# Mutating a minibinder against a DUF1330 domain-containing protein

Target, a DUF1330 domain-containing protein: MTVYTMAHIDVHDEEEYARYAELAGPAVKQYGGVFLARGGETVVMEGQARSRNVIIQWPDMDTAKAFYNGPEYQRALSHGLPAAKRDYLFVEGV

Starting binder: HHHHHGEPTEEEREENLEIAREIKRMVRAIMAQLEANDGLDEEEKQELLARARGALFQADIFEAQGGRDEELFEDLMEAAFELVEAFFALMNQ

Modelled complex:
Amino acid sequence: MTVYTMAHIDVHDEEEYARYAELAGPAVKQYGGVFLARGGETVVMEGQARSRNVIIQWPDMDTAKAFYNGPEYQRALSHGLPAAKRDYLFVEGV
Amino acid sequence: HHHHHGEPTEEEREENLEIAREIKRMVRAIMAQLEANDGLDEEEKQELLARARGALFQADIFEAQGGRDEELFEDLMEAAFELVEAFFALMNQ
């Protein structure tokens, strides 16, 4: 069952977030994630949205979780959590 | 030599599709060896199996797109290379 990351992010420390991004991108790719959206323009049609939005495609939930809990992404996250407010979730596709 | 910005030629697409198929065969062989070895650290084994499933997934998407996504191809190549390195490191423990 294909799984998607949906991450919604407001960055408040651009330098520290850049360090996160430098480490996070390679970690996603190392675990086989495929970026479908990566901080492109967001147009709000209804409600509220954070300013940066990311969608990543994974082969299954176990792979997505292995990525998230793995040492590579966790190192990136040590920079990402202090630098931004984030909603980060995995959702099962069809 | 990888291709920056712009569409790959038909010949480049066919070559890269063949490489993707070879990568898939190699990744599947690694997965079989990991699954067959009961002596490996289970956490590391499962991590490498997850990365292997990821590489197969990247290859499948690349093939479904007709070999047009050069950035995805580079990601696949790097993931496969790193998987091979990690696999041999684990097998030498």

All structures and binding effects here are computed rather than measured.

## Q65L

Problem: Binder Q65, on helix 2, has no lasting target contact. Does Q65L make the predicted association less stable?

Solution: Yes, it becomes less stable, so Q65 stays. Leucine also makes no lasting contact, leaving the loss unexplained.

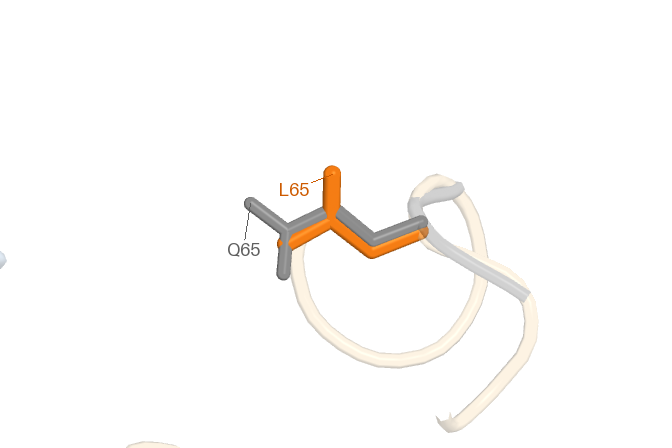
Q65L, with the old side chain gray and the new orange; target residues, blue in other close-ups, are too distant to draw. Throughout, dashed lines are the polar contacts of just the one model drawn; the text counts only contacts that most of the models share.

## I61L

Problem: Binder I61, on helix 2, rests against target V34. Should I61L be considered a downgrade from the best design so far?

Solution: No, it is predicted to be a lateral move, and I61 stays. Leucine also meets V34, suggesting that either hydrophobic side chain serves.

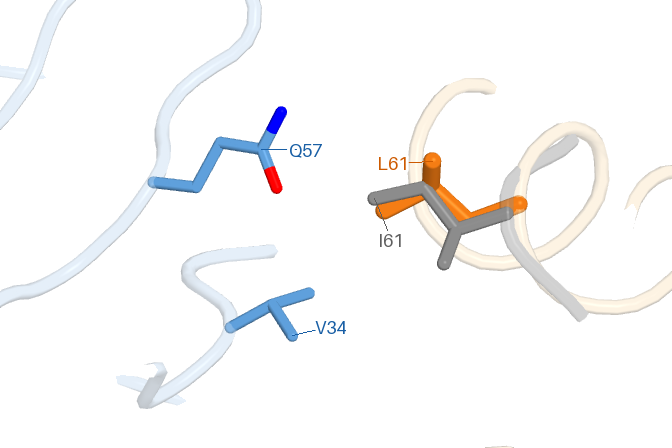
I61L with target V34 and Q57.

## R53K+E71W+A79T

Problem: Binder R53, on helix 2, salt-bridges target D60 and hydrogen-bonds to T63. On helix 3, E71 pairs with target K29, while A79 grazes target K29 and Q30. Is the binder worse after R53K+E71W+A79T?

Solution: Yes, it is predicted to bind far worse. K53 keeps the salt bridge but loses T63, W71 loses K29, and binder E82 loses its hydrogen bond to Q30. These losses may outweigh T79's new contacts with Q30 and the K29 backbone.

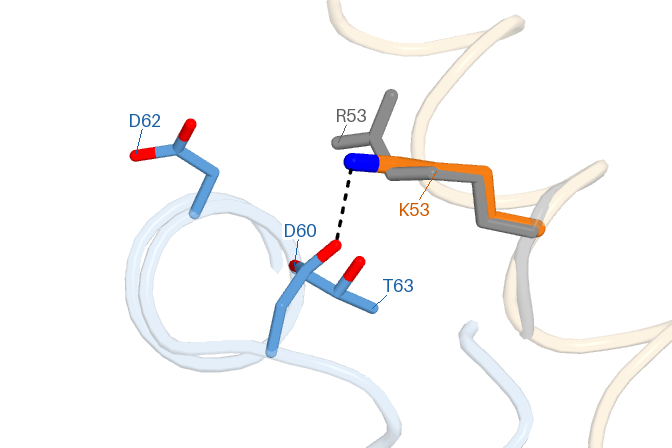
R53K with target D60, D62 and T63.

## R51L

Problem: Binder R51, on helix 2, lies against target Q30 and Y31. What is the net effect of R51L on binding?

Solution: A predicted net loss. Leucine touches both residues too, so arginine's positive charge, near target E72, may be what is missing.

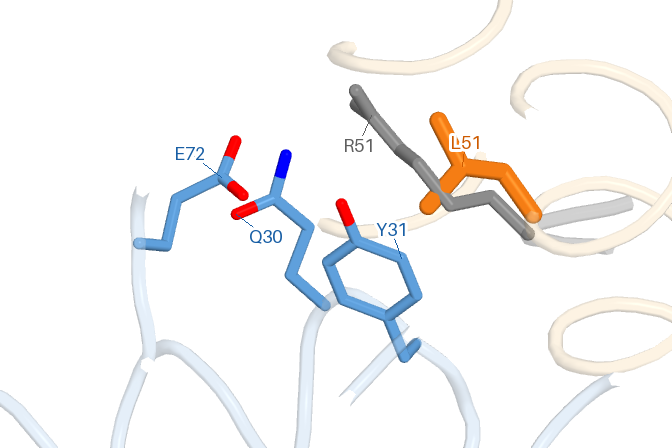
R51L with target Q30, Y31 and E72.

## G54N

Problem: Binder G54, on helix 2, brushes target Y31, G32 and P59. Does G54N improve or worsen binding?

Solution: It greatly worsens predicted binding, and the mutant cannot be placed reliably on the target. The helix probably approaches too closely here to accommodate asparagine.

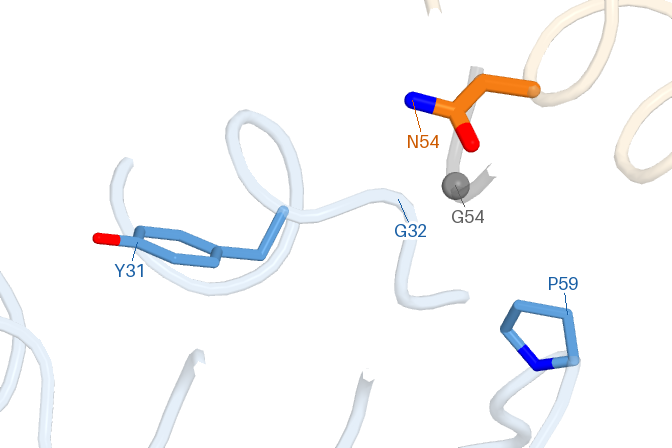
G54N with target Y31, G32 and P59.

## F57H+F81E+E82L

Problem: Binder F57, on helix 2, covers target V34, Q57, W58 and P59. On helix 3, F81 has no lasting target contact and E82 hydrogen-bonds to target Q30. Does F57H+F81E+E82L make the association less stable?

Solution: No, the predicted association becomes more stable, and this mutant is now the best design so far. H57 gives up V34 but keeps the other contacts and hydrogen-bonds to the backbone of target Q57. Binder L82 and A79 both settle against Q30. A ring that both packs and hydrogen-bonds may suit this strand, though no mutation can be credited alone.

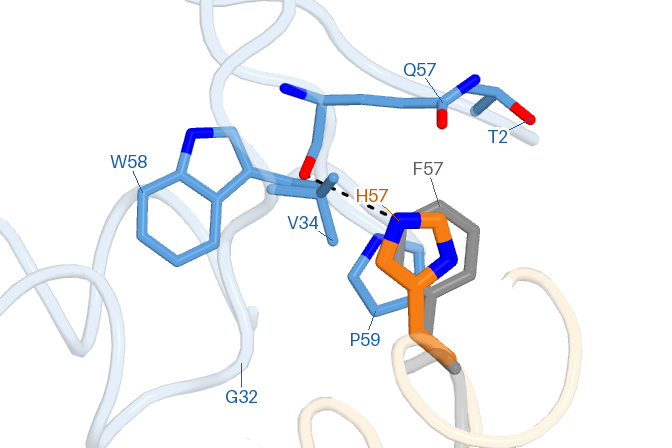
F57H with target V34, Q57, W58 and P59.

## R25K

Problem: Binder R25, on helix 1, does not engage the target. Is R25K a downgrade?

Solution: No, the prediction is essentially level, and R25 stays. Lysine keeps the charge and likewise forms no lasting contact, which probably explains the tie.

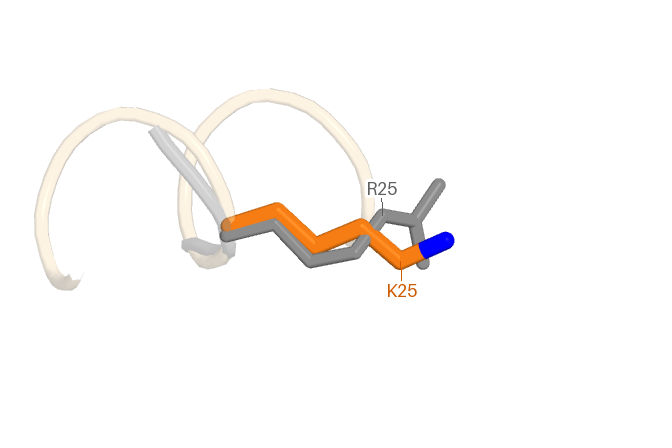
R25K, with no target residue near enough to draw.

## E47N+A50Q+D75R

Problem: On binder helix 2, E47 touches and hydrogen-bonds to target Y31 near the like-charged E72, while A50 grazes target Y31, T63 and A66. On helix 3, D75 salt-bridges target K29. Does E47N+A50Q+D75R give a worse binder?

Solution: Yes, it is expected to bind far worse, and no dependable complex emerges. R75 may repel K29, and Q50 may crowd the interface, but their effects cannot be separated.

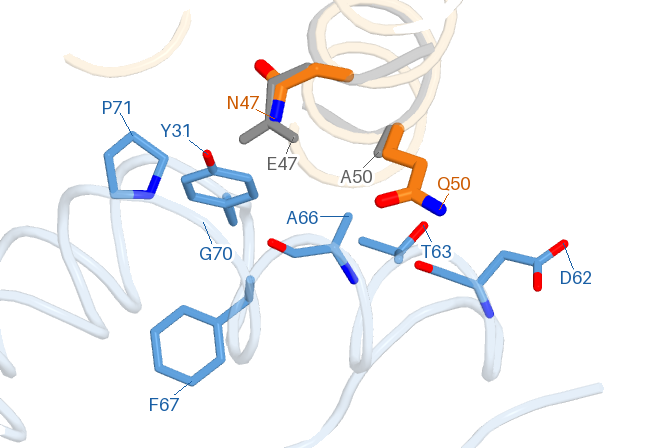
E47N+A50Q laid onto the earlier design's pose, with target Y31, T63, A66 and P71.

## R51Y+H57Y+Q58Y

Problem: Binder R51 meets target Q30 and Y31, and H57 meets target Q57, W58 and P59. Binder Q58, also on helix 2, touches target G32 and hydrogen-bonds to the K29 backbone. What is the net effect of R51Y+H57Y+Q58Y?

Solution: A large predicted loss, with no trustworthy binding arrangement. Three bulky rings may fit poorly and disrupt the hydrogen bonds to the target's backbone.

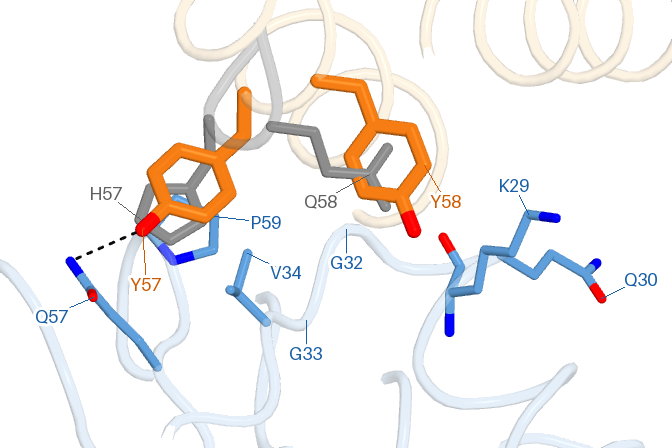
H57Y+Q58Y with target K29, G32, V34, Q57 and P59.

## E47R

Problem: Binder E47 hydrogen-bonds to target Y31 and sits near target E72. Can you tell whether E47R improves or worsens binding?

Solution: It improves predicted binding and is carried forward. R47 loses the hydrogen bond but lies against target Y31 and P71. The added packing and relief of repulsion from E72 probably account for the gain.

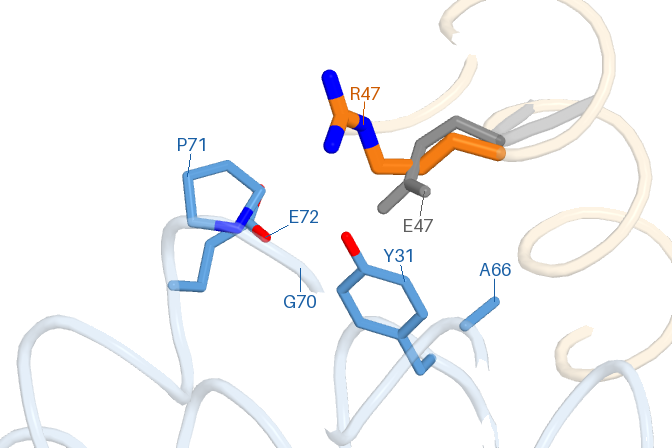
E47R with target Y31, P71 and E72.

## A50K+G54I+L82F

Problem: Binder A50 and G54 lightly touch the surface around target Y31 and T63, while binder L82 rests on target Q30. Does A50K+G54I+L82F destabilize the association?

Solution: Yes, the modelled association becomes far less stable, and the binder's placement is uncertain. All three side chains grow, so crowding is plausible, especially at 54, where asparagine also fares badly.

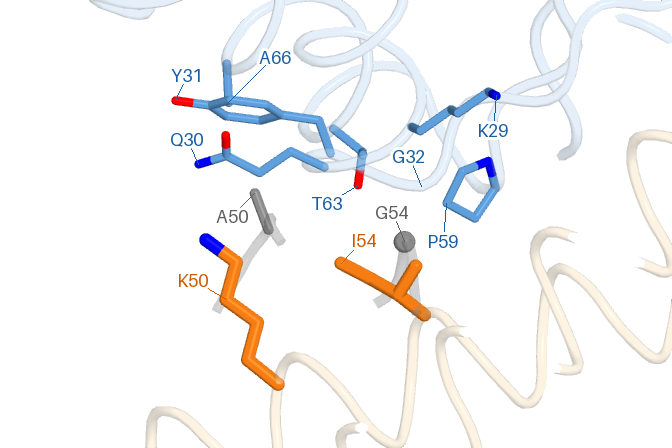
G54I+A50K with target Y31, G32, P59, T63 and A66.

## R47H+R51E+L82R

Problem: Binder R47 contacts target Y31 and P71, R51 contacts target Q30 and Y31, and L82 contacts Q30. Should R47H+R51E+L82R count as a downgrade?

Solution: Yes, a steep predicted downgrade. H47 hydrogen-bonds to Y31 but loses P71. E51 and R82 keep their packing partners, while binder A79 loses Q30. E51 also puts negative charge near target E72, a likely contributor.

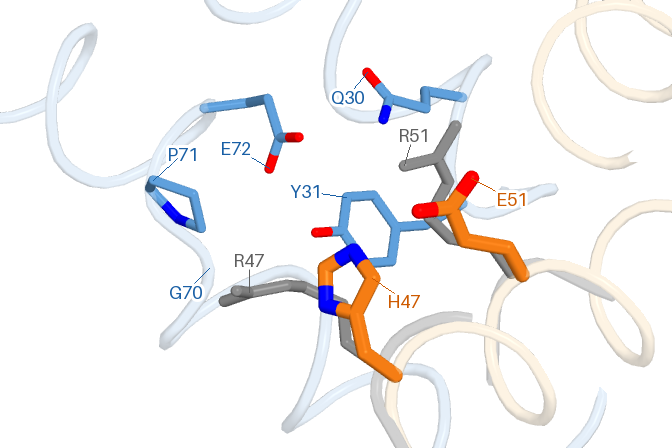
R51E+R47H with target Q30, Y31, P71 and E72.

## A79E

Problem: Binder A79, on helix 3, sits against target Q30. Is the A79E mutant a worse binder than the best design so far?

Solution: Yes, it is predicted to bind far worse. E79 still meets Q30, but binder L82 no longer does, suggesting that the larger, charged side chain disturbs the helix's fit. New bonds from binder R47 to target Y31 and E72 do not compensate.

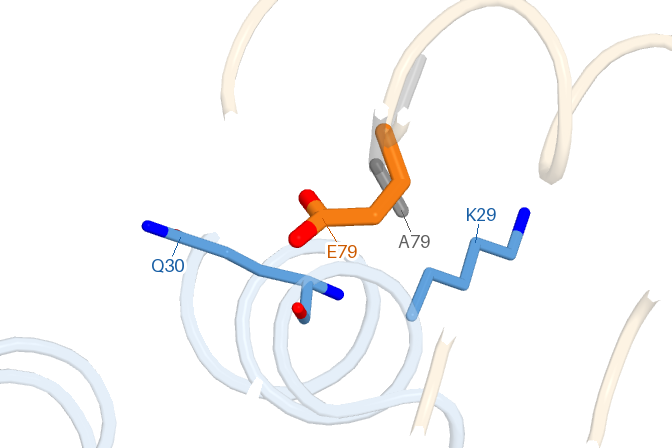
A79E with target K29 and Q30.

## R51S

Problem: Binder R51 spans target Q30 and Y31. What net effect does R51S have on binding?

Solution: A net loss in computed binding. Serine keeps only Y31, although binder R47 gains a hydrogen bond to Y31 and a salt bridge to target E72. Together with R51L, this suggests that both reach and positive charge matter at 51.

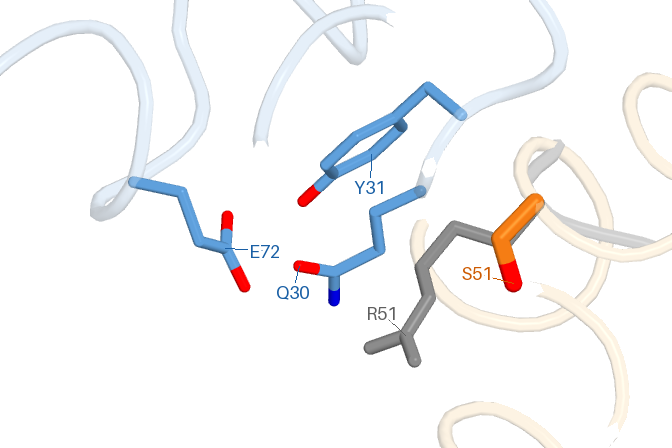
R51S with target Q30, Y31 and E72.

## R47Y+R51D+D75E

Problem: Binder R47 and R51 both lean on target Y31, and binder D75 pairs with target K29. Does R47Y+R51D+D75E improve or worsen binding?

Solution: It sharply worsens predicted binding, leaving no reliable complex to inspect. Removing two positive charges and adding a negative one near target E72 may contribute.

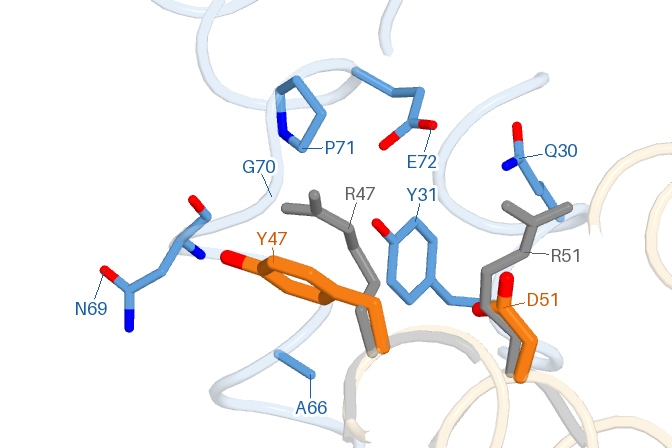
R47Y+R51D with target Q30, Y31, P71 and E72.

## R13Q+N16H+R47E

Problem: Binder R13 and N16, on helix 1, lack lasting target contacts, while R47 touches target Y31 and P71. Does R13Q+N16H+R47E make the association less stable?

Solution: Yes, its predicted stability falls. Q13 and H16 stay out of the interface. E47 regains its hydrogen bond to Y31 but loses P71 and again sits near target E72. Given the earlier E47R result, this reversal is the likely cause.

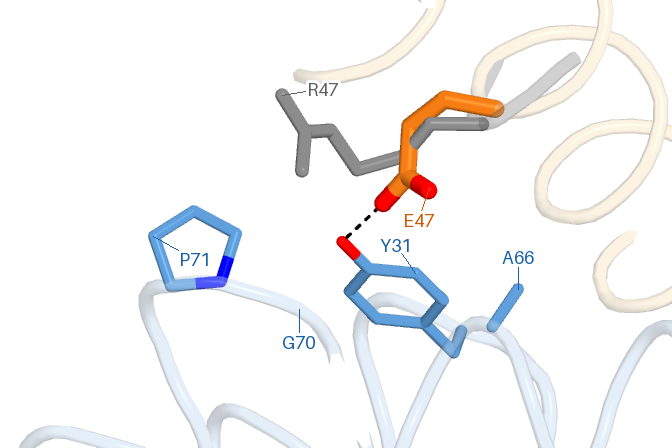
R47E with target Y31, A66, G70 and P71.

## G54P

Problem: Binder G54 skims target Y31, G32, P59 and T63. Should G54P be considered a downgrade?

Solution: Yes, a large predicted downgrade, with no convincing bound structure. Proline probably crowds this close approach and may also distort helix 2.

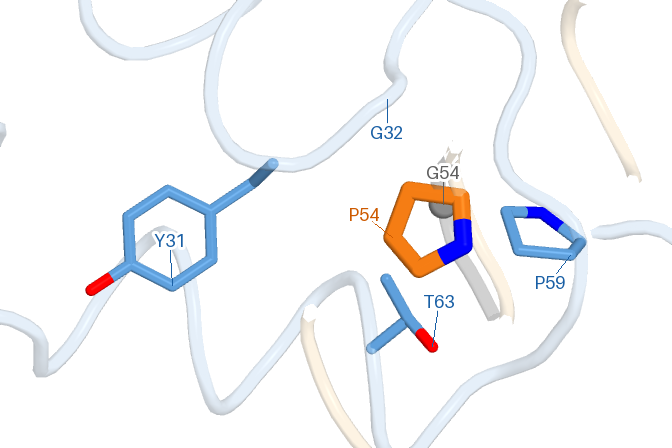
G54P with target Y31, G32, P59 and T63.

## What this target wants from a binder

The best design overall carries E47R+F57H+F81E+E82L and is predicted to bind far better than the starting binder.

Final binder: HHHHHGEPTEEEREENLEIAREIKRMVRAIMAQLEANDGLDEEEKQRLLARARGALHQADIFEAQGGRDEELFEDLMEAAELLVEAFFALMNQ

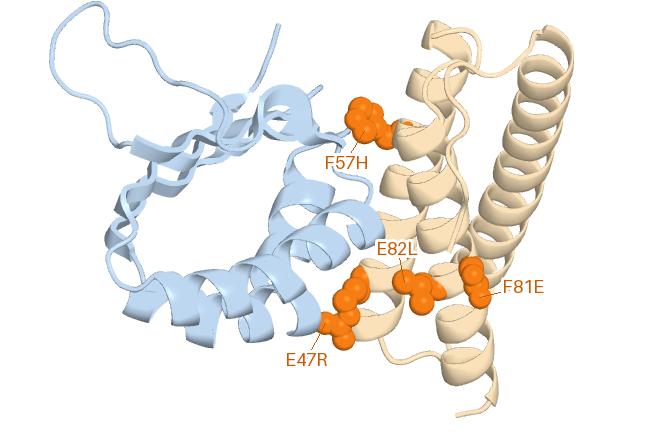
The final complex, with the target pale blue, the binder pale orange and side chains that differ from the start as orange spheres.

On binder helix 2, the predictions favor long, positive side chains at 47 and 51, against target Y31 and near E72, and glycine at 54. The best design has histidine at 57 to pack and hydrogen-bond along the target strand, while either isoleucine or leucine at 61 covers target V34. It also keeps binder R53 against target D60 and T63, and binder Q58 against the target's K29 backbone, though neither is mutated alone.

On helix 3, the favored arrangement pairs acidic residues at 71 and 75 with target K29, and sets a small alanine at 79 and a leucine at 82 against target Q30. Of these positions, only 79 is tested in isolation.

The predictions disfavor negative charge at 47, 51 or 79, leucine or serine at 51, and added bulk or proline at 54. They also prefer glutamine to leucine at 65, for reasons the contacts do not reveal.